# Mutating a nanobody against a bacterial HigB family toxin

The target was a type II toxin-antitoxin system HigB family toxin: MRIISNRALVEFAQTHPQAQSVLQGWRQVIEKNSFANWAQLKKTFNSVDKVADLAVFDVGGNKYRIIAYIRFEKQILYIKAVLTHSEYDKGAWKS

The starting nanobody, numbered sequentially along its chain, was: DVQLVESGGGLVQPGGSLRLSCAASESLSNFYLMAWYRQGPGEQRELVAVIDLDGDTDYADSVKGRFTISRDNAKNMVYLLMSNLRPEDTAVYYCNRLFEEPWGQGTQVTVSS

Predicted structure:
């Protein structure tokens, strides 16, 4: 599955260096696989949550959230935001 | 609030070209994903093109090879170069951050002989 925008991961890791390995691990799993639908995605990412049209990935043992839109038919994932757990709880990413 | 103003629409013959512009009120370097959408008469708004901060792009199948999205972060501009236009490209075109609201007024593109 292709990721647009890898830059979102890189820039988050610049301000949160402890997230670097976790985000790159998540990236590699997404890029090495294809996921035909939500059920297949959830088999690999069992804590992934669907909020409206968005996928919410819990990475790094509940420390970080990746907010994405997934086009399964094109095998493309768009990163909307990368957040700490506290930033996610504030809800600004929903606007 | 971010203000996004679309311009450059108009009436064009089939096979013609137009360049749409989107002017932002603040630095585009804060926005990872910019997009063009369109809404034809009686249709739902559809995603046409996406561009990230690094210039990586994605297109709707209906416009791939004919449309080119670009961004100029220094000028706070997003562009859509439309080539080989067809009547089915007739729509109001909107610029926005991907998956964000509110929408601007858009710019009308009409392809008619």
């Amino acid at each position: 599955m292709r990721i647009i925008s890898n830059r979102a991961l890189v820039e988050f890791a610049q301000t949160h260096p402890q997230a670097q390995s976790v985000l790159q691990g998540w990236r590699q799993v997404i890029e090495k696989n294809s996921f035909a639908n939500w059920a297949q995605l959830k088999k690999t990412f069992n804590s992934v949550d669907k909020v409206a049209d968005l996928a919410v990935f819990d990475v790094g043992g509940n420390k970080y959230r990746i907010i994405a839109y997934i086009r399964f038919e094109k095998q493309i994932l768009y990163i909307k935001a990368v957040l700490t757990h506290s930033e996610y709880d504030k809800g600004a990413w929903k606007s | 609030d971010v203000q996004l103003v679309e311009s450059g629409g108009g009436l064009v013959q089939p096979g013609g070209s137009l360049r749409l512009s989107c002017a932002a009120s603040e630095s585009l370097s804060n926005f990872y994903l910019m997009a063009w959408y369109r809404q034809g008469p009686g249709e739902q708004r559809e995603l046409v093109a996406v561009i990230d901060l690094d210039g990586d792009t994605d297109y709707a199948d209906s416009v791939k090879g004919r449309f080119t999205i670009s961004r100029d972060n220094a000028k706070n501009m997003v562009y859509l170069l439309m080539s080989n236009l067809r009547p089915e490209d007739t729509a109001v075109y909107y610029c926005n951050r991907l998956f964000e609201e509110p929408w601007g007024q858009g710019t009308q593109v009409t392809v008619s002989s």

Every structure and binding outcome here was predicted by computer, not measured.

Trial 1. The predicted affinity of the D52→H variant came out behind that of the starting design. In CDR2, D52 had rested against I4 on a target strand. Histidine replaced a small acid with a ring, but the variant could not be placed reliably on the target, so the cause stayed unclear.

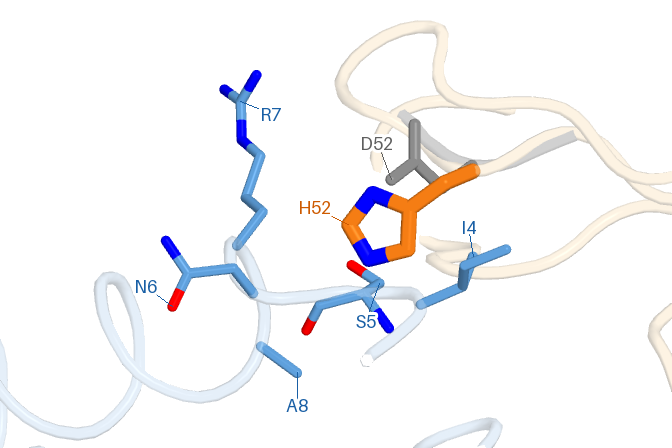
D52→H overlaid on the earlier pose near target I4, S5 and R7, with the old side chain gray, the new one orange and target residues blue. Throughout, dashed lines are the polar contacts of just the one model drawn; the text counts only contacts that most of the models share.

Trial 2. The L53→F + D56→N variant was predicted to be a worse binder than the starting design. These CDR2 residues had each met a target arginine, L53 lying against R7 and D56 forming a salt bridge with R2. Added bulk or lost charge could have been responsible, but no dependable pose emerged to tell them apart.

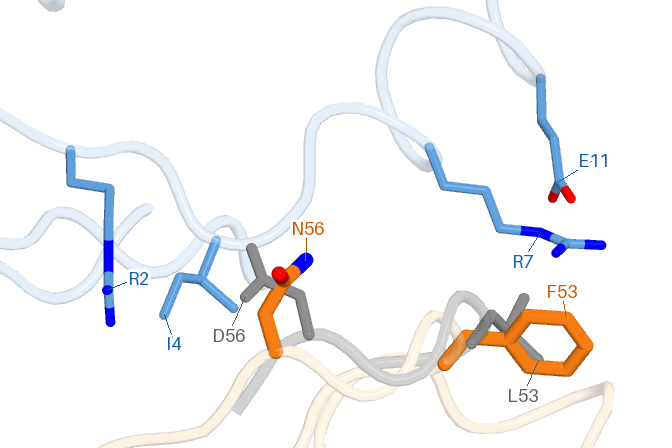
L53→F + D56→N with target R2, I4, R7 and E11.

Trial 3. In the modelled complex, E100→Q greatly enhanced affinity, and the variant became the best design so far. The CDR3 glutamate had formed a salt bridge with target K80. Glutamine hydrogen-bonded to K80 and the backbone of target A92, and packed against target K80, W93 and K94. An amide can donate hydrogen bonds as a carboxylate cannot, which probably suited this loop. Binder L98 also shifted from target Y78 to Y69 and bonded to K80 through its backbone.

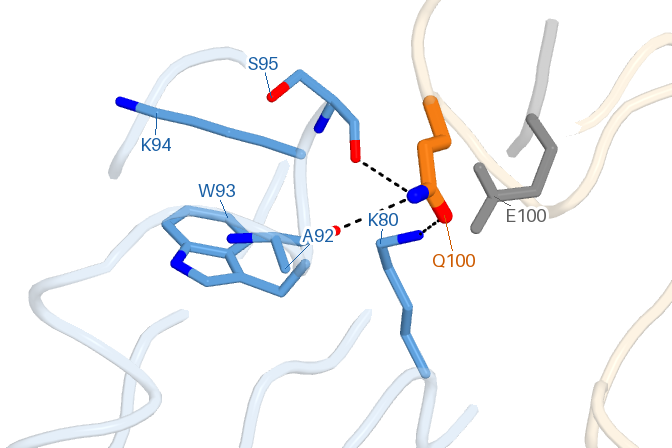
E100→Q with target K80, A92, W93 and K94.

Trial 4. D52→E made predicted binding much weaker than in the best design so far. The mutation kept the charge and lengthened the side chain beside target I4 by one carbon. With no trustworthy pose, the contacts offered no explanation.

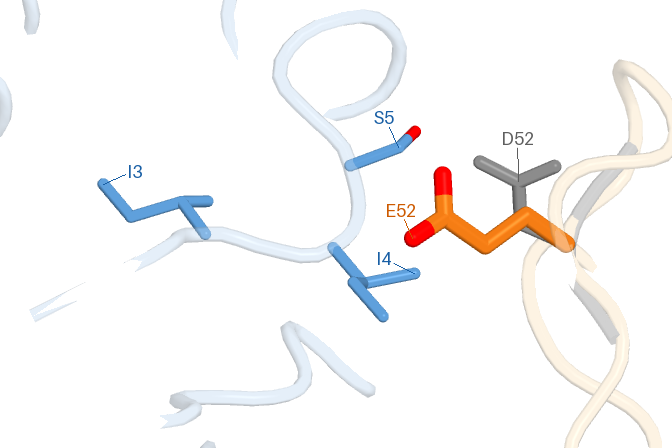
D52→E overlaid on the earlier pose near target I3, I4 and S5.

Trial 5. The computed affinity of the D54→Q variant fell far behind that of the best design so far. In CDR2, D54 had formed a salt bridge with R7 on a target helix. Neutral glutamine could not supply that pairing, a plausible cause, although the variant's placement was uncertain.

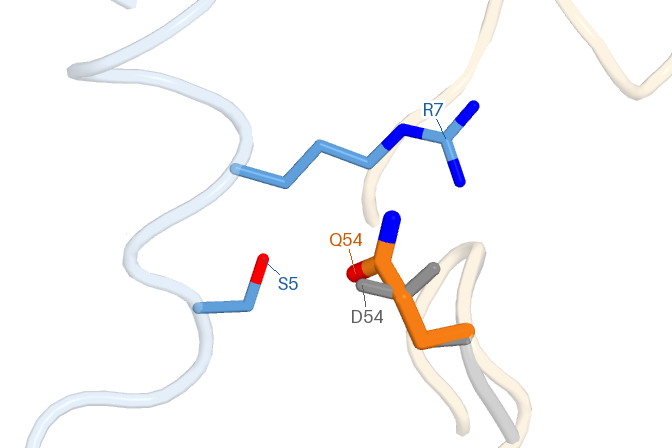
D54→Q overlaid on the earlier pose near target S5 and R7.

Trial 6. The L98→I + F99→S variant was predicted to be a far better binder, and both CDR3 mutations were carried forward. Isoleucine kept leucine's packing on target Y69 and its backbone bond to target K80. F99 had lain across target D53, L54 and Y69, whereas serine hydrogen-bonded to D53 and still touched L54. A hydroxyl may have suited the acid better than a greasy ring, but the pairing obscured each mutation's share.

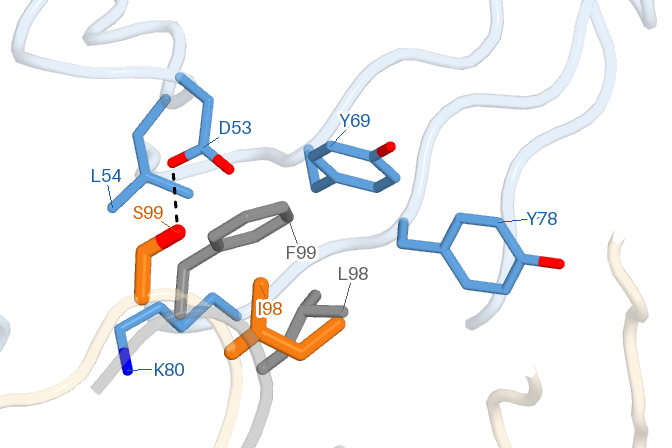
L98→I + F99→S with target D53, L54, Y69 and K80.

Trial 7. Made on this newer design, D54→Q was predicted to reduce affinity and was dropped. This time the glutamine could be seen against target R7, with the salt bridge gone. Touching the arginine was apparently no substitute for matching its charge.

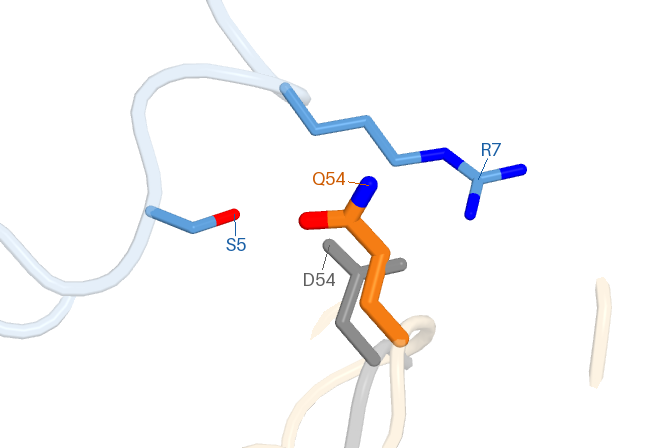
D54→Q with target S5 and R7.

Trial 8. S99→L weakened predicted binding relative to the best design so far. Leucine covered target D53, L54 and Y69, much as phenylalanine had, and gave up serine's hydrogen bond to D53. This suggested that a polar partner for the acid was worth more here than extra hydrophobic surface.

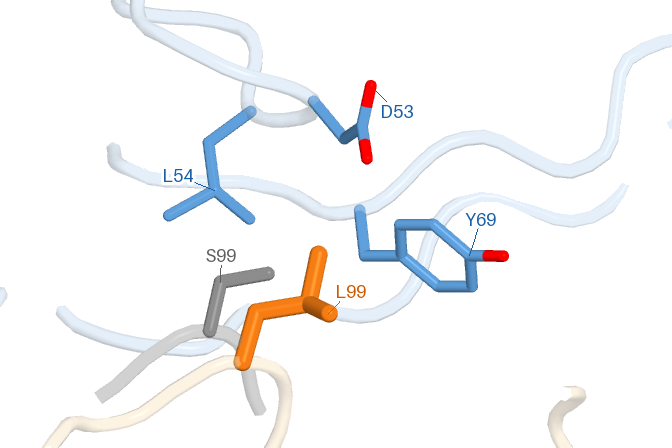
S99→L with target D53, L54 and Y69.

Trial 9. The predicted affinity of the D52→E variant came out ahead, making it the best design so far. Glutamate kept aspartate's contact with target I4 and also reached target Y78. Binder Y37 and D56 gained hydrogen bonds to target D53 and Y78, respectively, while binder V50 moved from Y78 to Y69 and binder Y59 lost its backbone bond to target K74. The same mutation had fared badly in trial 4, so its value evidently depended on the intervening CDR3 changes.

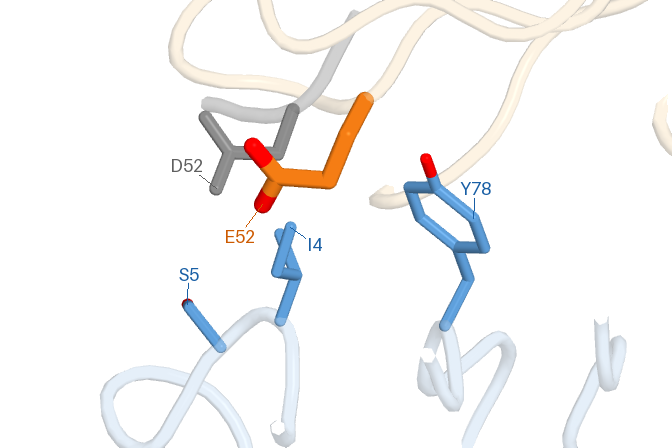
D52→E with target I4, S5 and Y78.

Trial 10. The D56→F + Q100→R variant was modelled as a far worse binder than the best design so far. D56 had packed on target I4 and Y78 and hydrogen-bonded to Y78, but phenylalanine kept only I4. Arginine lost glutamine's bonds to target K80 and A92 and merely grazed K94. Either loss could have contributed.

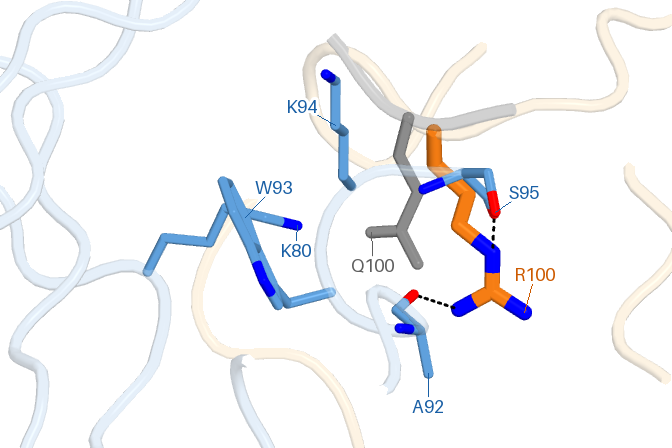
Q100→R, one of the two mutations, with target K80, A92, W93 and K94.

Trial 11. For the computed complex, D54→N + S99→T sharply reduced affinity and was discarded. Asparagine removed the charge that had paired with target R7. Threonine added a methyl where serine had bonded to both the side chain and backbone of target D53. The lost charge fitted the earlier D54 trials, but without a reliable pose or a separate test, threonine's effect remained unknown.

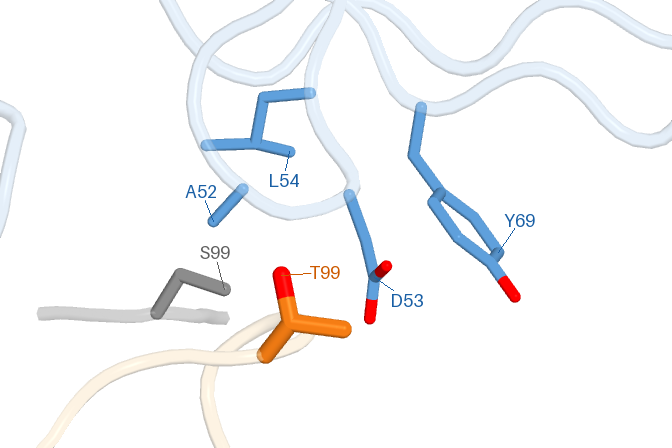
S99→T, one of the two mutations, with target A52, D53, L54 and Y69.

Trial 12. D56→S made predicted binding weaker than in the best design so far. Serine only brushed target I4 and lost aspartate's packing and hydrogen bond with target Y78. Neighbouring binder T57 also lost its backbone bond to target K74. Serine was probably too short to do the acid's job.

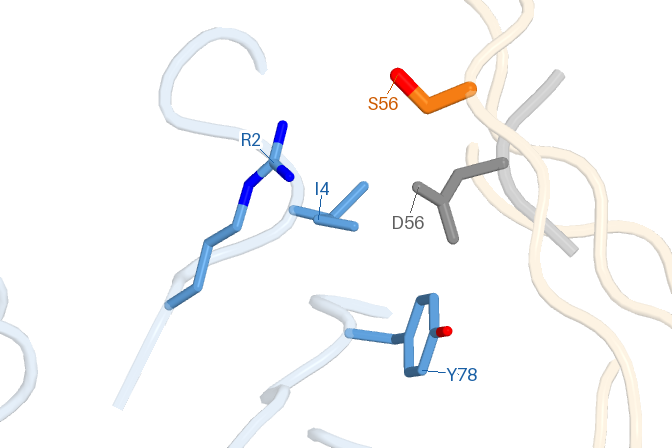
D56→S with target R2, I4 and Y78.

Trial 13. The modelled affinity of the D58→E variant came out far behind that of the best design so far. This CDR2 aspartate had formed salt bridges with target R71 and K74, hydrogen-bonded to Y69 and packed among Y69, R71 and Y78. No convincing pose was found, but because the charge was unchanged, the extra length may have upset a close fit.

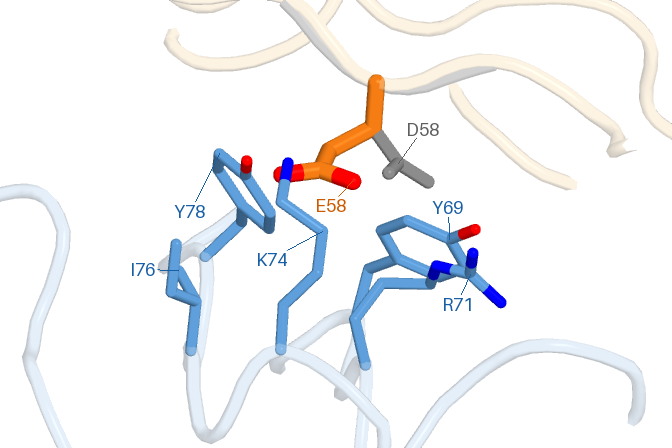
D58→E overlaid on the earlier pose near target Y69, R71, K74 and Y78.

Trial 14. The Q100→R variant was predicted to bind far worse than the best design so far. Arginine again lost the bonds to target K80 and A92 and the packing on W93, and binder I98 lost its backbone bond to K80. A long, positive side chain probably sat poorly near target K80 and K94. This mutation alone could have accounted for trial 10.

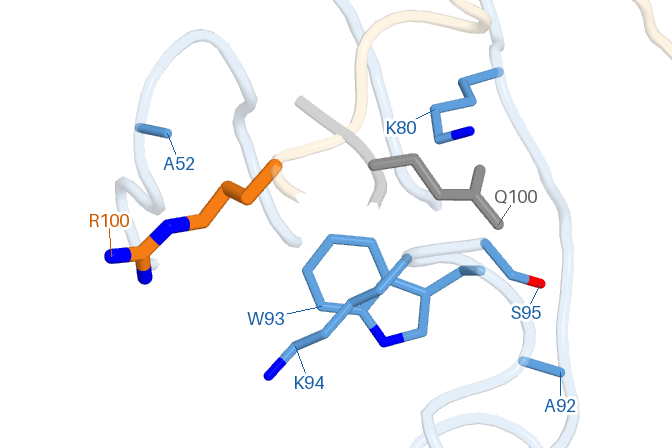
Q100→R with target K80, A92, W93 and K94.

Trial 15. L33→M + I98→L was predicted to reduce affinity greatly and was not kept. In CDR1, L33 had packed along target Y78, I79 and K80, whereas methionine touched I4 and Y78. Leucine at 98 traded target L54 for Y78, and the backbone bonds from binder residues 97 and 98 to K80 disappeared. Side-chain shape seemed to matter even among hydrophobic residues, though neither mutation could be singled out.

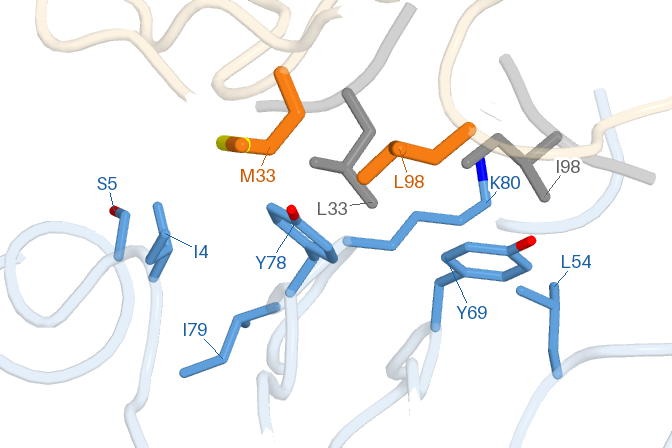
L33→M + I98→L with target I4, L54, Y69, Y78, I79 and K80.

Trial 16. R97→S made computed binding much weaker than in the best design so far. R97 had bonded to target K80 through its backbone, which serine also has, so that contact did not explain the result. The arginine may have supported the shape of CDR3, but the variant's pose was too uncertain to tell.

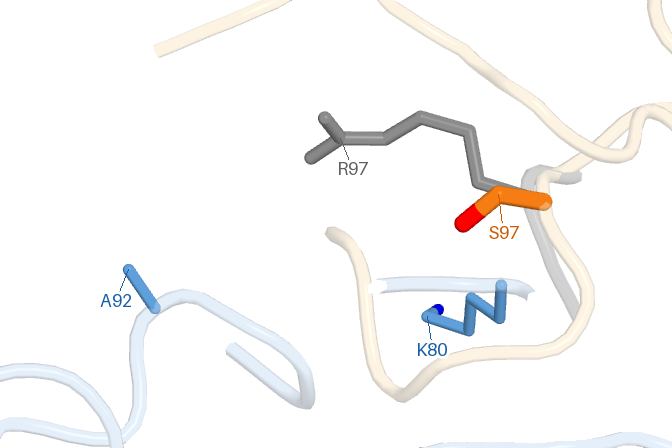
R97→S overlaid on the earlier pose near target K80 and A92.

Trial 17. The predicted affinity of the Y32→V + L33→I variant fell well behind that of the best design so far. In CDR1, Y32 had packed on target A8 and hydrogen-bonded to target E11, a bond valine's side chain could not make. Isoleucine reshaped the residue lying along target Y78, I79 and K80. No reliable complex emerged to apportion the loss.

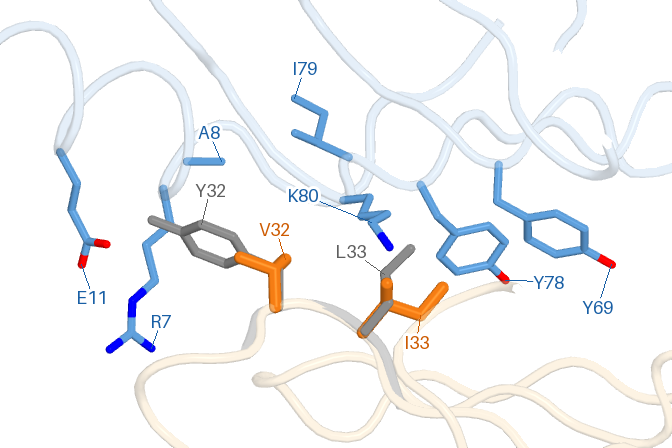
Y32→V + L33→I overlaid on the earlier pose near target A8, E11, Y78, I79 and K80.

Trial 18. The E52→I + L53→E variant was expected to be a far worse binder than the best design so far. Isoleucine still packed on target I4 and Y78. The new glutamate formed a salt bridge with target R7, which leucine had only touched, but it sat near target E11, and binder D54 lost its own bridge to R7. Repulsion and competition for the arginine may have cost more than the new pairing gave, though isoleucine could also have contributed.

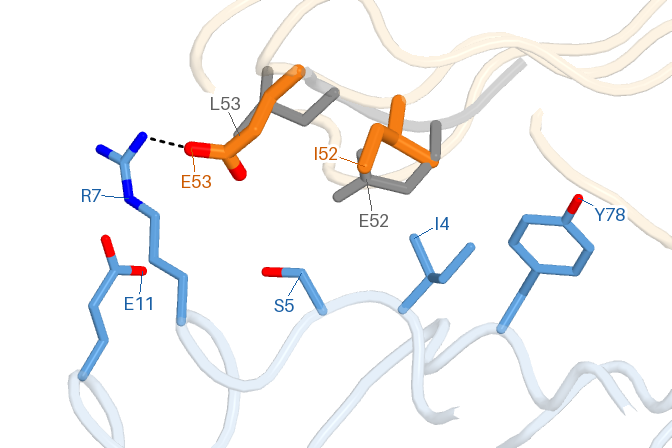
E52→I + L53→E with target I4, R7, E11 and Y78.

Trial 19. In the model, V50→W lowered affinity substantially relative to the best design so far. This CDR2 valine had packed on target Y69. Tryptophan was perhaps too large for the space, although no credible pose confirmed a clash.

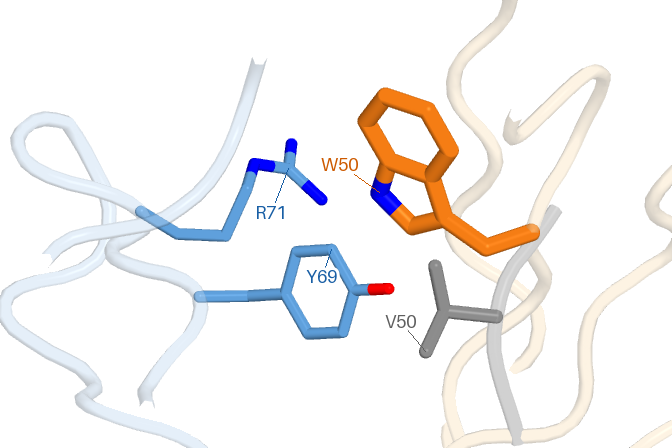
V50→W overlaid on the earlier pose near target Y69 and R71.

The overall best design came from trial 9, carried D52→E + L98→I + F99→S + Q at position 100 (E100→Q), and was predicted to bind far better than the starting nanobody: DVQLVESGGGLVQPGGSLRLSCAASESLSNFYLMAWYRQGPGEQRELVAVIELDGDTDYADSVKGRFTISRDNAKNMVYLLMSNLRPEDTAVYYCNRISQEPWGQGTQVTVSS

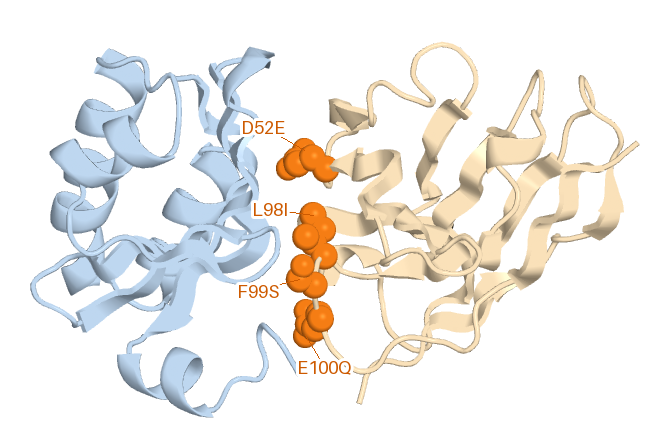
The final complex, with the target pale blue, the binder pale orange and the side chains that differ from the start as orange spheres.

The predictions favored a binder that covered the target's strands with modest hydrophobic side chains: L33 along target Y78 to K80, and L47, V50 and I98 against target Y69. They favored acids in CDR2, with D54 facing target R7, a short D58 between target R71 and K74, and D56 bonding to target Y78. E52 helped beside target I4 and Y78, but only once I98 and S99 were present. In CDR3 they favored neutral hydrogen-bonding residues, S99 for target D53 and Q100 for target K80 and A92, along with keeping R97. Binder Y32, facing target E11, was only ever changed as part of a pair, so its importance was less certain.

The predictions argued against neutralizing binder position 54, shortening 56, lengthening 58, or placing tryptophan at 50, a large hydrophobic residue at 99 or a charge at 100. More tentatively, they also disfavored an added acid near target E11.